The starting design is an antibody Fv that sits against a Dabb family protein from Trebonia sp., with both chains reaching a patch of helices and neighbouring loop and strand.

Target sequence: MIRHTVLFKWAADATDEQKQTAATEVAKLPSIVPSIRAFASGPDAGFAERNSDFAVTADFDDEAGYFAYRDDPAHREIVQRYITPIAAQRAAVQYEF

Starting design: VH: EVQLQQSGAELVRPGASVKLSCTASGFTITDEEMHWVKQRPEQGLEWIGRIIPKFGSTRYAPKFQDKATITADTSSNTAYLQLSSLTSEDTAVYYCTRLFYPKGGDGDYWGQGTTLTVSS VL: DIQMTQTTSSLSASLGDRVTISCRASQDIDGNLNWYQQKPDGTVKLLIYYAKYLASGVPSRFSGSGSGTDYSLTISNLEQEDIATYFCQQQYLKYITFGGGTKVEIK

Predicted structure:
């Protein structure tokens, strides 16, 4: 299986409403993208100062499932509409497990 | 049918200000990103900034931070670009545009452009 | 800021030619690249989104490719209506930037 994890730091000018909307819309992805086998997302809990602000974890059967998710037009629209406007930094990893 | 109708050509003097308008039909701008783009003669496209009216959220390219003010009036479904302290470098065509959204399958939408001439 | 570079500012080609236009980002943009066509009358249209997908109503002779920092637009069979300036545009993070444009002319 493949696990995709992505972390975002929000821009300083992102509003709380924008951050909440992004979280809500991202949470729809498992019902939208068929190749997702497991999914979790949420804001940072605030345990450390240097943490990123928001995380997404998604699991796929294989590499093909990950690329189908990455390139899915509905997924791309959610990213472009709700993530891109407020994201300052992005870091990601995909690993086998 | 989506349209972005921009205000007419402007001839203004250096040092003045101008406010350009862009009225949408076929969609409501409240939840959209409304963008402004500048094109000087024989030059490329320059992104000025955008507004998301639902949040009152604006962002400007660094070059335009002190030149441009983007606003919106959701009751008239209109976005505005105000340019201040005009110089000859502000002579350009200004486009408003709504960003493309892949899921919708629709292309992008651009206004027809507004020609601004700053002349002494 | 992510800078977009189109090193070729203009090119001339014959009808029927295959034309390739290059675009380079100053950093990895993870395929978040669009291609726009601006006709001589000023009309702007999206051709390609997310590096490789055709926008609605765009002829199949247009194609996009690339990843990371290097991207290209190909016109497989140049037609008279393809006389235009072509811009790449990135939308990876909070700022949008355009390439300088590549003007395509018929020889």
């Amino acid at each position: 299986m493949i696990r995709h994890t992505v972390l975002f730091k929000w821009a300083a000018d992102a509003t709380d409403e924008q951050k909440q909307t992004a979280a809500t819309e991202v949470a729809k992805l498992p019902s939208i993208v068929p190749s997702i086998r497991a999914f979790a997302s949420g804001p940072d809990a605030g345990f450390a100062e240097r943490n990123s602000d928001f995380a997404v974890t998604a699991d796929f059967d294989d590499e093909a499932g990950y690329f189908a998710y990455r390139d899915d037009p509905a997924h791309r629209e959610i990213v472009q509409r709700y993530i891109t406007p407020i994201a300052a930094q992005r870091a990601a990893v995909q690993y086998e497990f | 049918e989506v349209q972005l109708q921009q205000s007419g050509a402007e001839l203004v003097r250096p040092g003045a200000s101008v406010k350009l308008s862009c009225t949408a039909s076929g969609f409501t701008i409240t939840d959209e990103e409304m963008h402004w783009v500048k094109q000087r003669p024989e030059q490329g496209l320059e992104w000025i900034g955008r507004i998301i009216p639902k949040f009152g959220s604006t962002r400007y390219a660094p070059k335009f931070q002190d030149k441009a003010t983007i606003t919106a009036d959701t009751s008239s479904n209109t976005a505005y670009l105000q340019l201040s302290s005009l110089t000859s470098e502000d002579t350009a065509v200004y486009y408003c545009t709504r960003l493309f959204y892949p899921k919708g399958g629709d292309g992008d939408y651009w206004g027809q452009g507004t020609t601004l001439t700053v002349s002494s | 800021d992510i800078q977009m570079t189109q090193t070729t500012s203009s090119l001339s080609a014959s009808l029927g030619d295959r034309v390739t236009i290059s675009c380079r980002a100053s950093q990895d943009i993870d395929g978040n690249l669009n291609w726009y066509q601006q006709k001589p009358d000023g009309t702007v249209k999206l051709l390609i989104y997310y590096a490789k997908y055709l926008a609605s109503g765009v002829p199949s002779r247009f194609s996009g490719s690339g990843s990371g920092t290097d991207y290209s637009l190909t016109i497989s069979n140049l037609e008279q209506e393809d006389i235009a300036t072509y811009f790449c545009q990135q939308q990876y993070l909070k700022y949008i930037t355009f390439g300088g444009g590549t003007k395509v002319e018929i020889k």

Numbering runs sequentially along each chain rather than following an antibody scheme. The heavy-chain loops meet the target around Asp13, Gln18, Glu77, Arg81 and Pro85, while the light-chain loops cover target Asp71, Arg76, Gln80 and the stretch from Ala87 to Arg90. All structures and binding changes here are computed, not measured.

## Heavy-chain Asp31 and Pro102

The heavy-chain Asp31 backbone hydrogen-bonds to target Arg81, and heavy-chain Pro102 rests against target Pro73, Arg76 and Glu77. If the starting design acquires Asp31→Ser and Pro102→Ala, which way does binding move?

Sharply downward, the prediction says. The variant has no reliable placement on the target, and neither mutation can be blamed separately. The starting design remains the parent, the best so far on which variants are built.

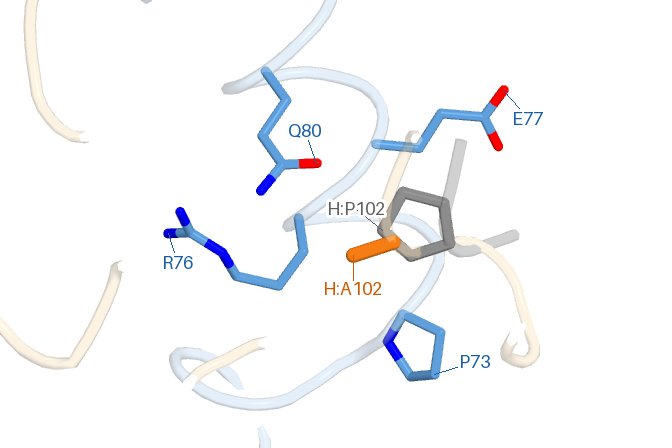
Heavy-chain Pro102→Ala is shown with the old side chain gray, the new one orange, and target Pro73, Arg76, Glu77 and Gln80 blue. Dashes in these pictures mark polar contacts in a single prediction; the discussion ignores those that don't recur across predictions.

## Light-chain Asn32

Light-chain Asn32 hydrogen-bonds to target Arg76. Would ordering Asn32→Tyr give me a better binder?

Yes, a better predicted binder, and it becomes the parent. Tyrosine lies against target Arg76, Val79 and Gln80, and the light-chain Asp30 backbone now bonds to that arginine, although heavy-chain Pro102 loses its steady contacts. The ring probably covers nonpolar parts of this helix that asparagine cannot reach.

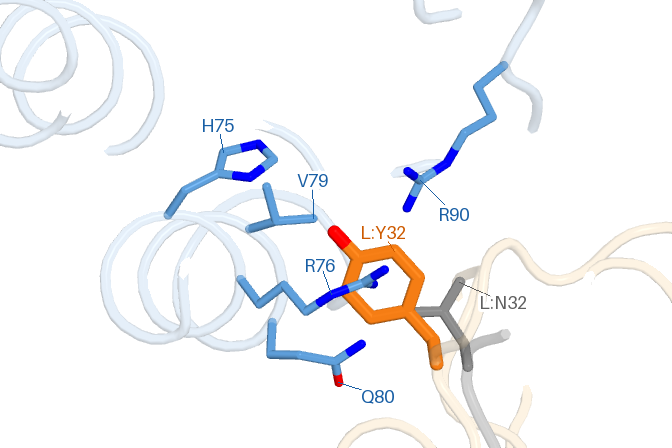
Light-chain Asn32→Tyr appears beside target Arg76, Val79 and Gln80.

## Heavy-chain Phe55 and Tyr101

In the heavy chain, Phe55 leans on target Glu17 and Gln18, and Tyr101 on target Glu77 and Arg81. With Phe55→Ile and Tyr101→Trp, is the binder stronger or weaker?

Much weaker in the prediction, with no dependable bound structure. One or both original rings may provide a shape that the replacements cannot match.

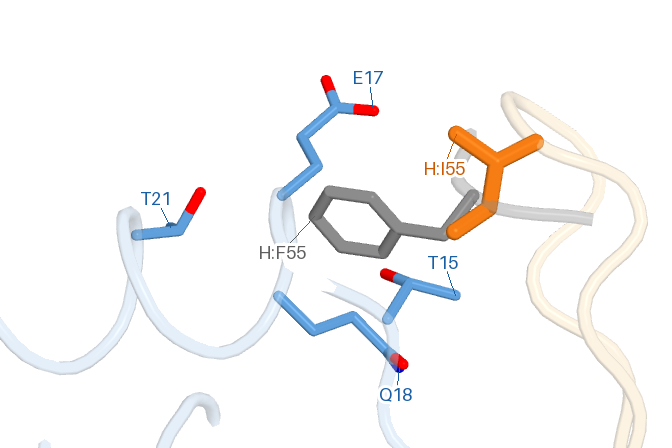
Heavy-chain Phe55→Ile is overlaid on the parent's pose near target Glu17, Gln18 and Thr21.

## Heavy-chain Glu32 and light-chain Leu93

Heavy-chain Glu32 forms a salt bridge with target Arg81, and light-chain Leu93 lies along target Ala87, Ala88 and Gln89. Do Glu32→Gly and Leu93→Gln reduce binding?

Yes, predicted binding falls greatly, and the variant cannot be placed with confidence. Removing a charge partner, putting a polar group against the alanines, or both could be responsible.

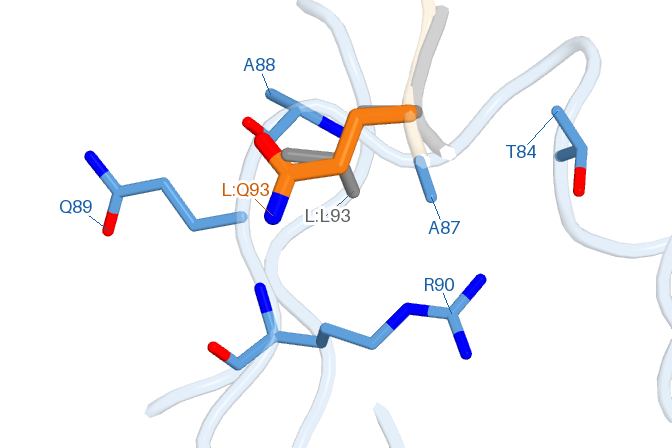
Light-chain Leu93→Gln is overlaid on the parent's pose beside target Ala87, Ala88 and Gln89.

## Heavy-chain Lys54 and Tyr101

Heavy-chain Lys54 only grazes target Glu17, whereas heavy-chain Tyr101 sits against target Glu77 and Arg81. If the parent acquires Lys54→Leu and Tyr101→Asp, where does binding go?

It is predicted to drop steeply. The leucine makes no lasting contact, the aspartate scarcely reaches target Arg81, and heavy-chain Asp31 and Glu32 lose their bonds to that arginine. Trading a ring for a negative charge near target Glu77 is a plausible cause, though the mutations are not separated.

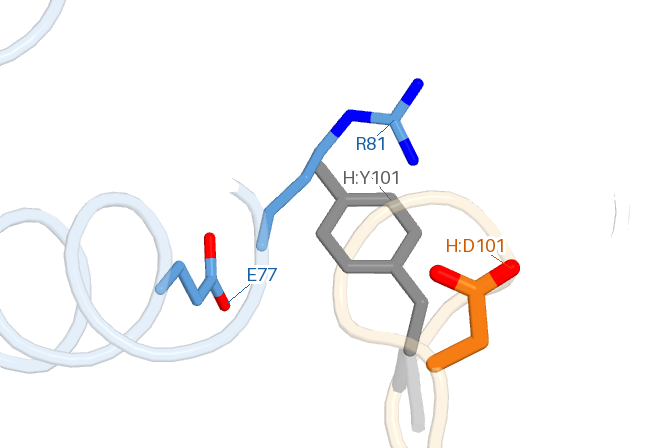
Heavy-chain Tyr101→Asp is shown with target Glu77 and Arg81.

## Heavy-chain Ser57

Heavy-chain Ser57 hydrogen-bonds to target Gln18. Would ordering Ser57→Tyr get me a better binder than the parent?

No, a far worse one is predicted. No trustworthy complex emerges, so contacts cannot explain the loss. The loop, as it stands in this parent, may not accommodate the ring.

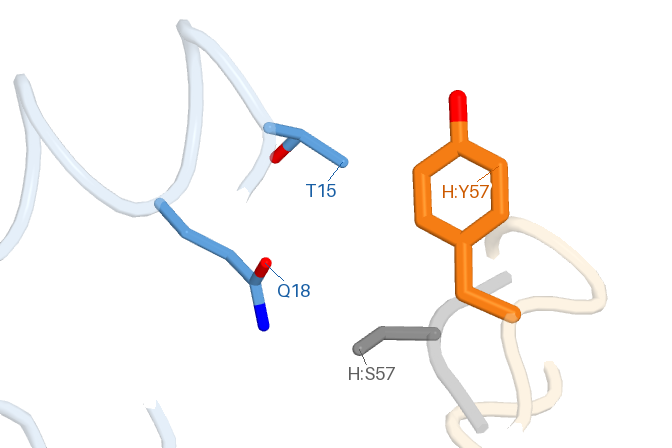
Heavy-chain Ser57→Tyr appears near target Thr15 and Gln18.

## Heavy-chain Thr58 and Pro102

Heavy-chain Thr58 just brushes target Asp13, and heavy-chain Pro102 has no stable contact in this parent. Would you call a variant with Thr58→Ile and Pro102→Ala stronger or weaker?

Stronger, as modelled, and both mutations carry forward. The isoleucine still only brushes target Asp13 and the alanine hardly meets target Glu77, so contacts do not explain the gain. A change in loop shape or flexibility is possible.

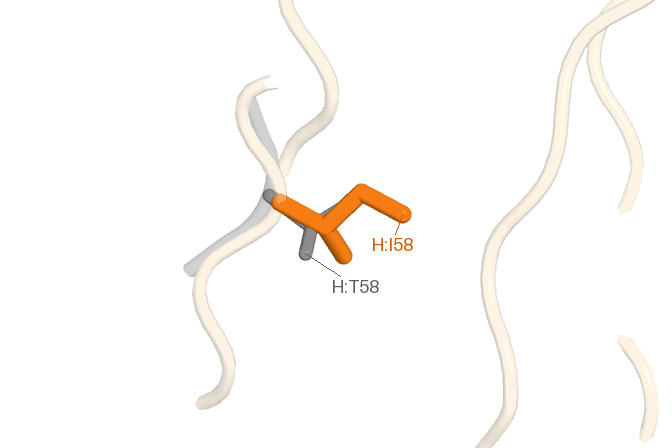
Heavy-chain Thr58→Ile is shown with no target residue close enough to draw.

## Heavy-chain Pro53 and Ser57

Heavy-chain Pro53 makes no lasting target contact, while heavy-chain Ser57 still bonds to target Gln18. Do Pro53→Leu and Ser57→Tyr reduce binding?

No, they increase predicted binding, and this variant becomes the parent. The leucine does not engage the target, but the tyrosine nestles against target Asp13, Gln18 and Ile86 and hydrogen-bonds to Asp13 and the Pro85 backbone. Heavy-chain Arg50 and Arg59 give up their bonds to that backbone, while heavy-chain Arg50 and Ile52 settle against the proline.

The same tyrosine fares badly in the earlier parent, so its value depends on its surroundings. Replacing heavy-chain Pro53 may let the loop adjust around it, though the inherited Thr58→Ile and Pro102→Ala could also contribute.

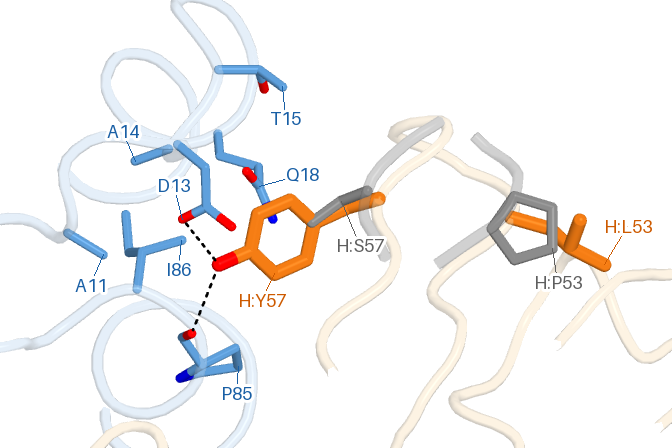
Heavy-chain Ser57→Tyr and Pro53→Leu are shown with target Asp13, Gln18, Pro85 and Ile86.

## Light-chain Gln91

Light-chain Gln91 hydrogen-bonds through its backbone to target Gln80. Supposing the parent gains Gln91→Asn, which way does binding move?

Probably nowhere: the prediction is about flat, and the parent stays. Asparagine keeps the backbone bond and adds a hydrogen bond and packing with target Gln80. The extra bond may merely replace one with water.

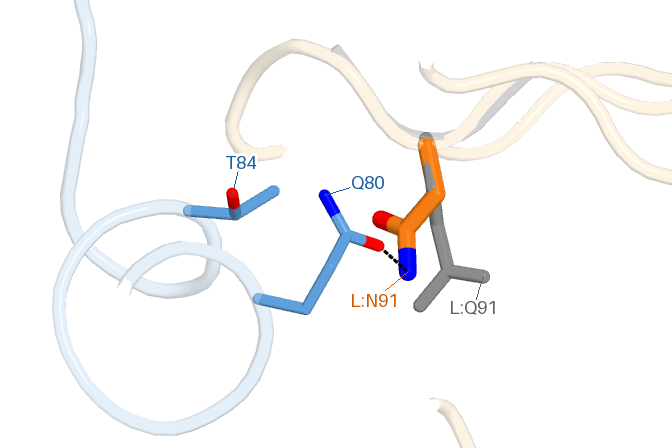
Light-chain Gln91→Asn appears beside target Gln80 and Thr84.

## Light-chain Gln91 and Tyr92

Light-chain Gln91 bonds to target Gln80, and light-chain Tyr92 holds target Arg90 through packing and a backbone hydrogen bond. Would ordering Gln91→Asn with Tyr92→Leu give me a better binder?

No, a roughly equivalent one is expected, and neither mutation is kept. Asparagine again adds contact with target Gln80, while leucine only skims target Thr84 and Arg90. A salt bridge from light-chain Asp30 to that arginine may offset the lost ring.

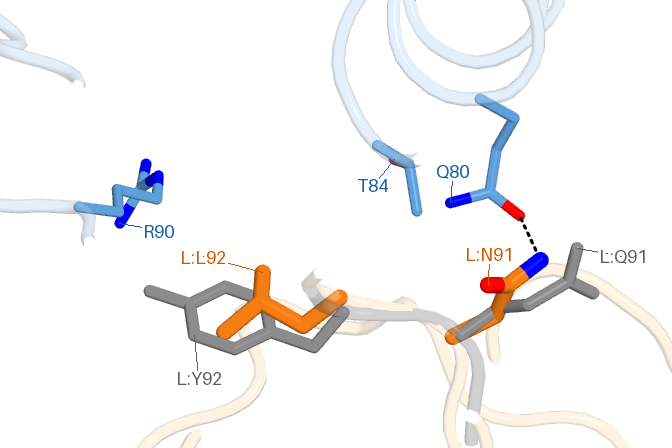
Light-chain Gln91→Asn and Tyr92→Leu are shown with target Gln80, Thr84 and Arg90.

## Heavy-chain Gly104 and light-chain Gln91

Heavy-chain Gly104 has no consistent target contact, and light-chain Gln91 has its backbone bond to target Gln80. Do Gly104→Ser and Gln91→Asn make a stronger or weaker binder?

Neither; computed binding is comparable, so the parent stands. The serine finds no partner on the target, and the asparagine swaps the backbone bond for side-chain bonding and packing with target Gln80, apparently an even trade.

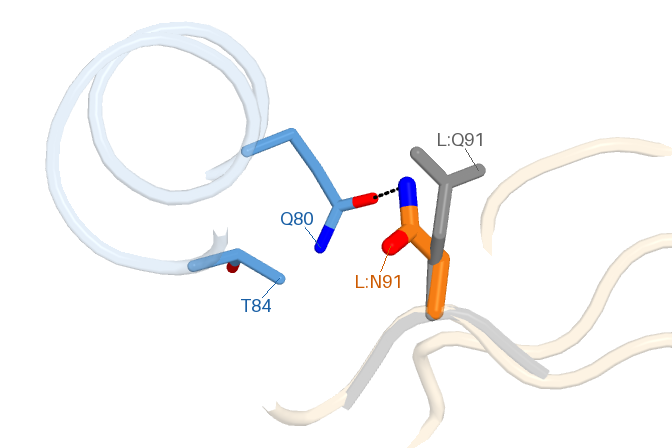
Light-chain Gln91→Asn is drawn near target Gln80 and Thr84.

## Heavy-chain Asp31 and Phe55

The heavy-chain Asp31 backbone bonds to target Arg81, and heavy-chain Phe55 now covers target Glu17, Gln18 and Thr21. Do Asp31→Ser and Phe55→Leu reduce binding?

Yes, by a large predicted margin. Serine loses the arginine, leucine retains only target Gln18, and heavy-chain Tyr57 slips off target Ile86. Aspartate's charge may help hold the arginine nearby, and a flat ring probably covers the helix better than leucine, but either loss could dominate.

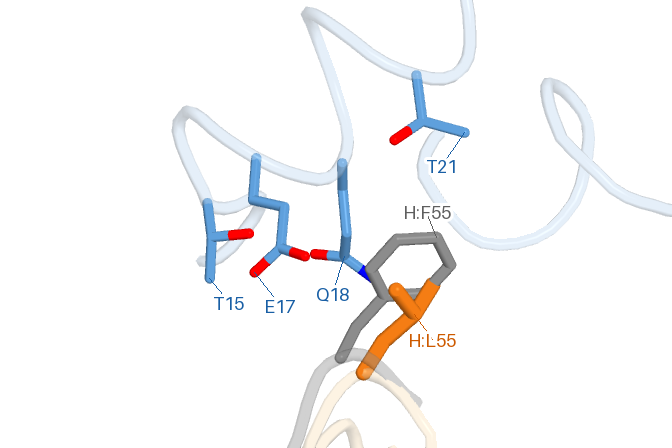
Heavy-chain Phe55→Leu appears with target Glu17, Gln18 and Thr21.

## Heavy-chain Thr28

Heavy-chain Thr28 has no steady hold on the target. If the parent takes on Thr28→Ser, where does binding go?

It stays about level in the prediction, and the mutation is not kept. Serine also makes no steady contact, which probably explains why this conservative swap matters little.

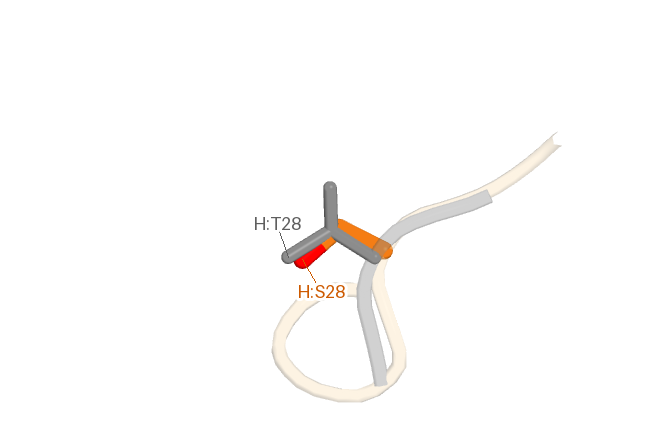
Heavy-chain Thr28→Ser is shown with no target residue near enough to draw.

## Light-chain Tyr92

Light-chain Tyr92 rests on target Arg90 and bonds to it through the backbone. Would ordering Tyr92→Leu alone improve on the parent?

No, the modelled binder is about equivalent, and tyrosine stays. Leucine makes only glancing contact with target Thr84 and Arg90. However, light-chain Asp30 gains a salt bridge to that arginine and light-chain Gln91 a hydrogen bond to target Gln80, which may compensate.

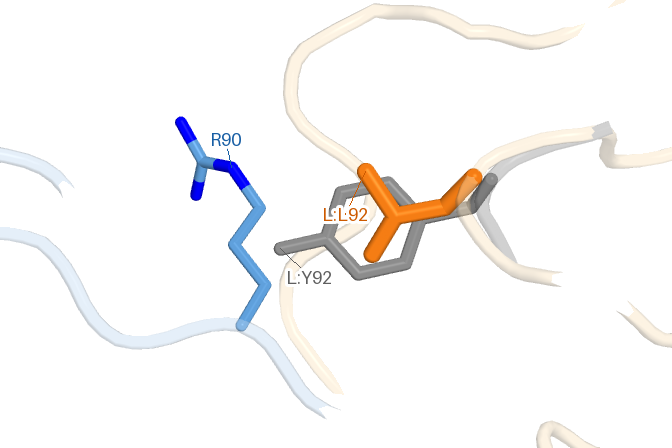
Light-chain Tyr92→Leu is shown beside target Arg90.

## Light-chain Tyr92 again

Light-chain Tyr92 still lies against target Arg90 with its backbone bond intact. With Tyr92→Arg, is the binder stronger or weaker?

Far weaker, according to the prediction, with no credible bound arrangement. Since leucine is tolerated here, repulsion between the arginines is a likelier cause than loss of the ring.

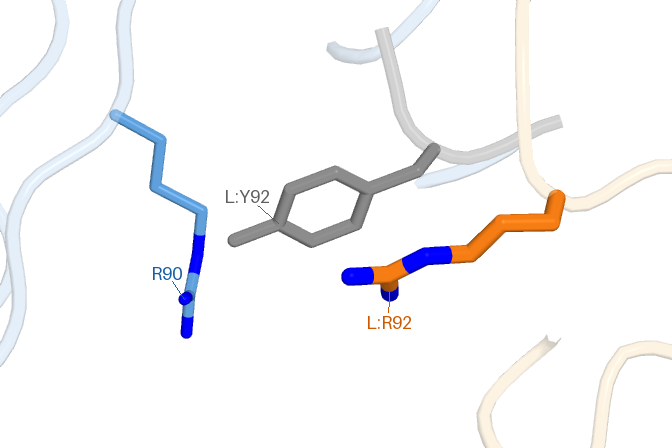
Light-chain Tyr92→Arg is shown beside target Arg90.

## What does this target want?

The best design carries light-chain Asn32→Tyr and heavy-chain Pro53→Leu, Ser57→Tyr, Thr58→Ile and Pro102→Ala. It is predicted to bind far better than the starting design, through a confidently modelled interface.

Final design: VH: EVQLQQSGAELVRPGASVKLSCTASGFTITDEEMHWVKQRPEQGLEWIGRIILKFGYIRYAPKFQDKATITADTSSNTAYLQLSSLTSEDTAVYYCTRLFYAKGGDGDYWGQGTTLTVSS VL: DIQMTQTTSSLSASLGDRVTISCRASQDIDGYLNWYQQKPDGTVKLLIYYAKYLASGVPSRFSGSGSGTDYSLTISNLEQEDIATYFCQQQYLKYITFGGGTKVEIK

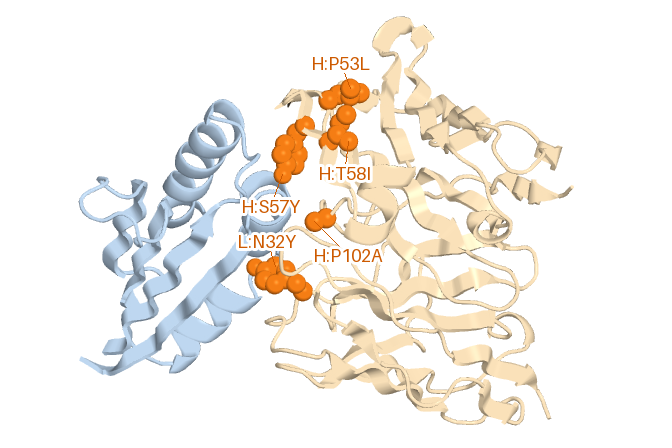
The final complex has the target in pale blue, the binder in pale orange and the mutated side chains as orange spheres.

The predictions favor aromatic rings spread across the site: light-chain Tyr32 on target Arg76, Val79 and Gln80, heavy-chain Phe55 on the helix around target Gln18, and heavy-chain Tyr57 between target Asp13 and Pro85. That last ring is favored only alongside the other heavy-chain mutations. Light-chain Tyr50 and Tyr53 add packing, while heavy-chain Arg59 and light-chain Lys52 pair with target Asp13 and Asp71 respectively, though no variant tests these positions.

They also favor keeping heavy-chain Asp31 by target Arg81 and nonpolar light-chain Leu93 on target Ala87 and Ala88. Heavy-chain Glu32 and Tyr101 look safer unchanged, although neither is a main contact in the final complex. Support for these residues, and for heavy-chain Phe55, comes only from paired mutations.

Predicted binding tolerates serine at heavy-chain 28 and 104, asparagine at light-chain 91 and leucine at light-chain 92. The predictions argue against a positive charge facing target Arg90 and, less certainly, against stripping acidic residues from around target Arg81 or replacing the ring at heavy-chain 55 with a branched side chain.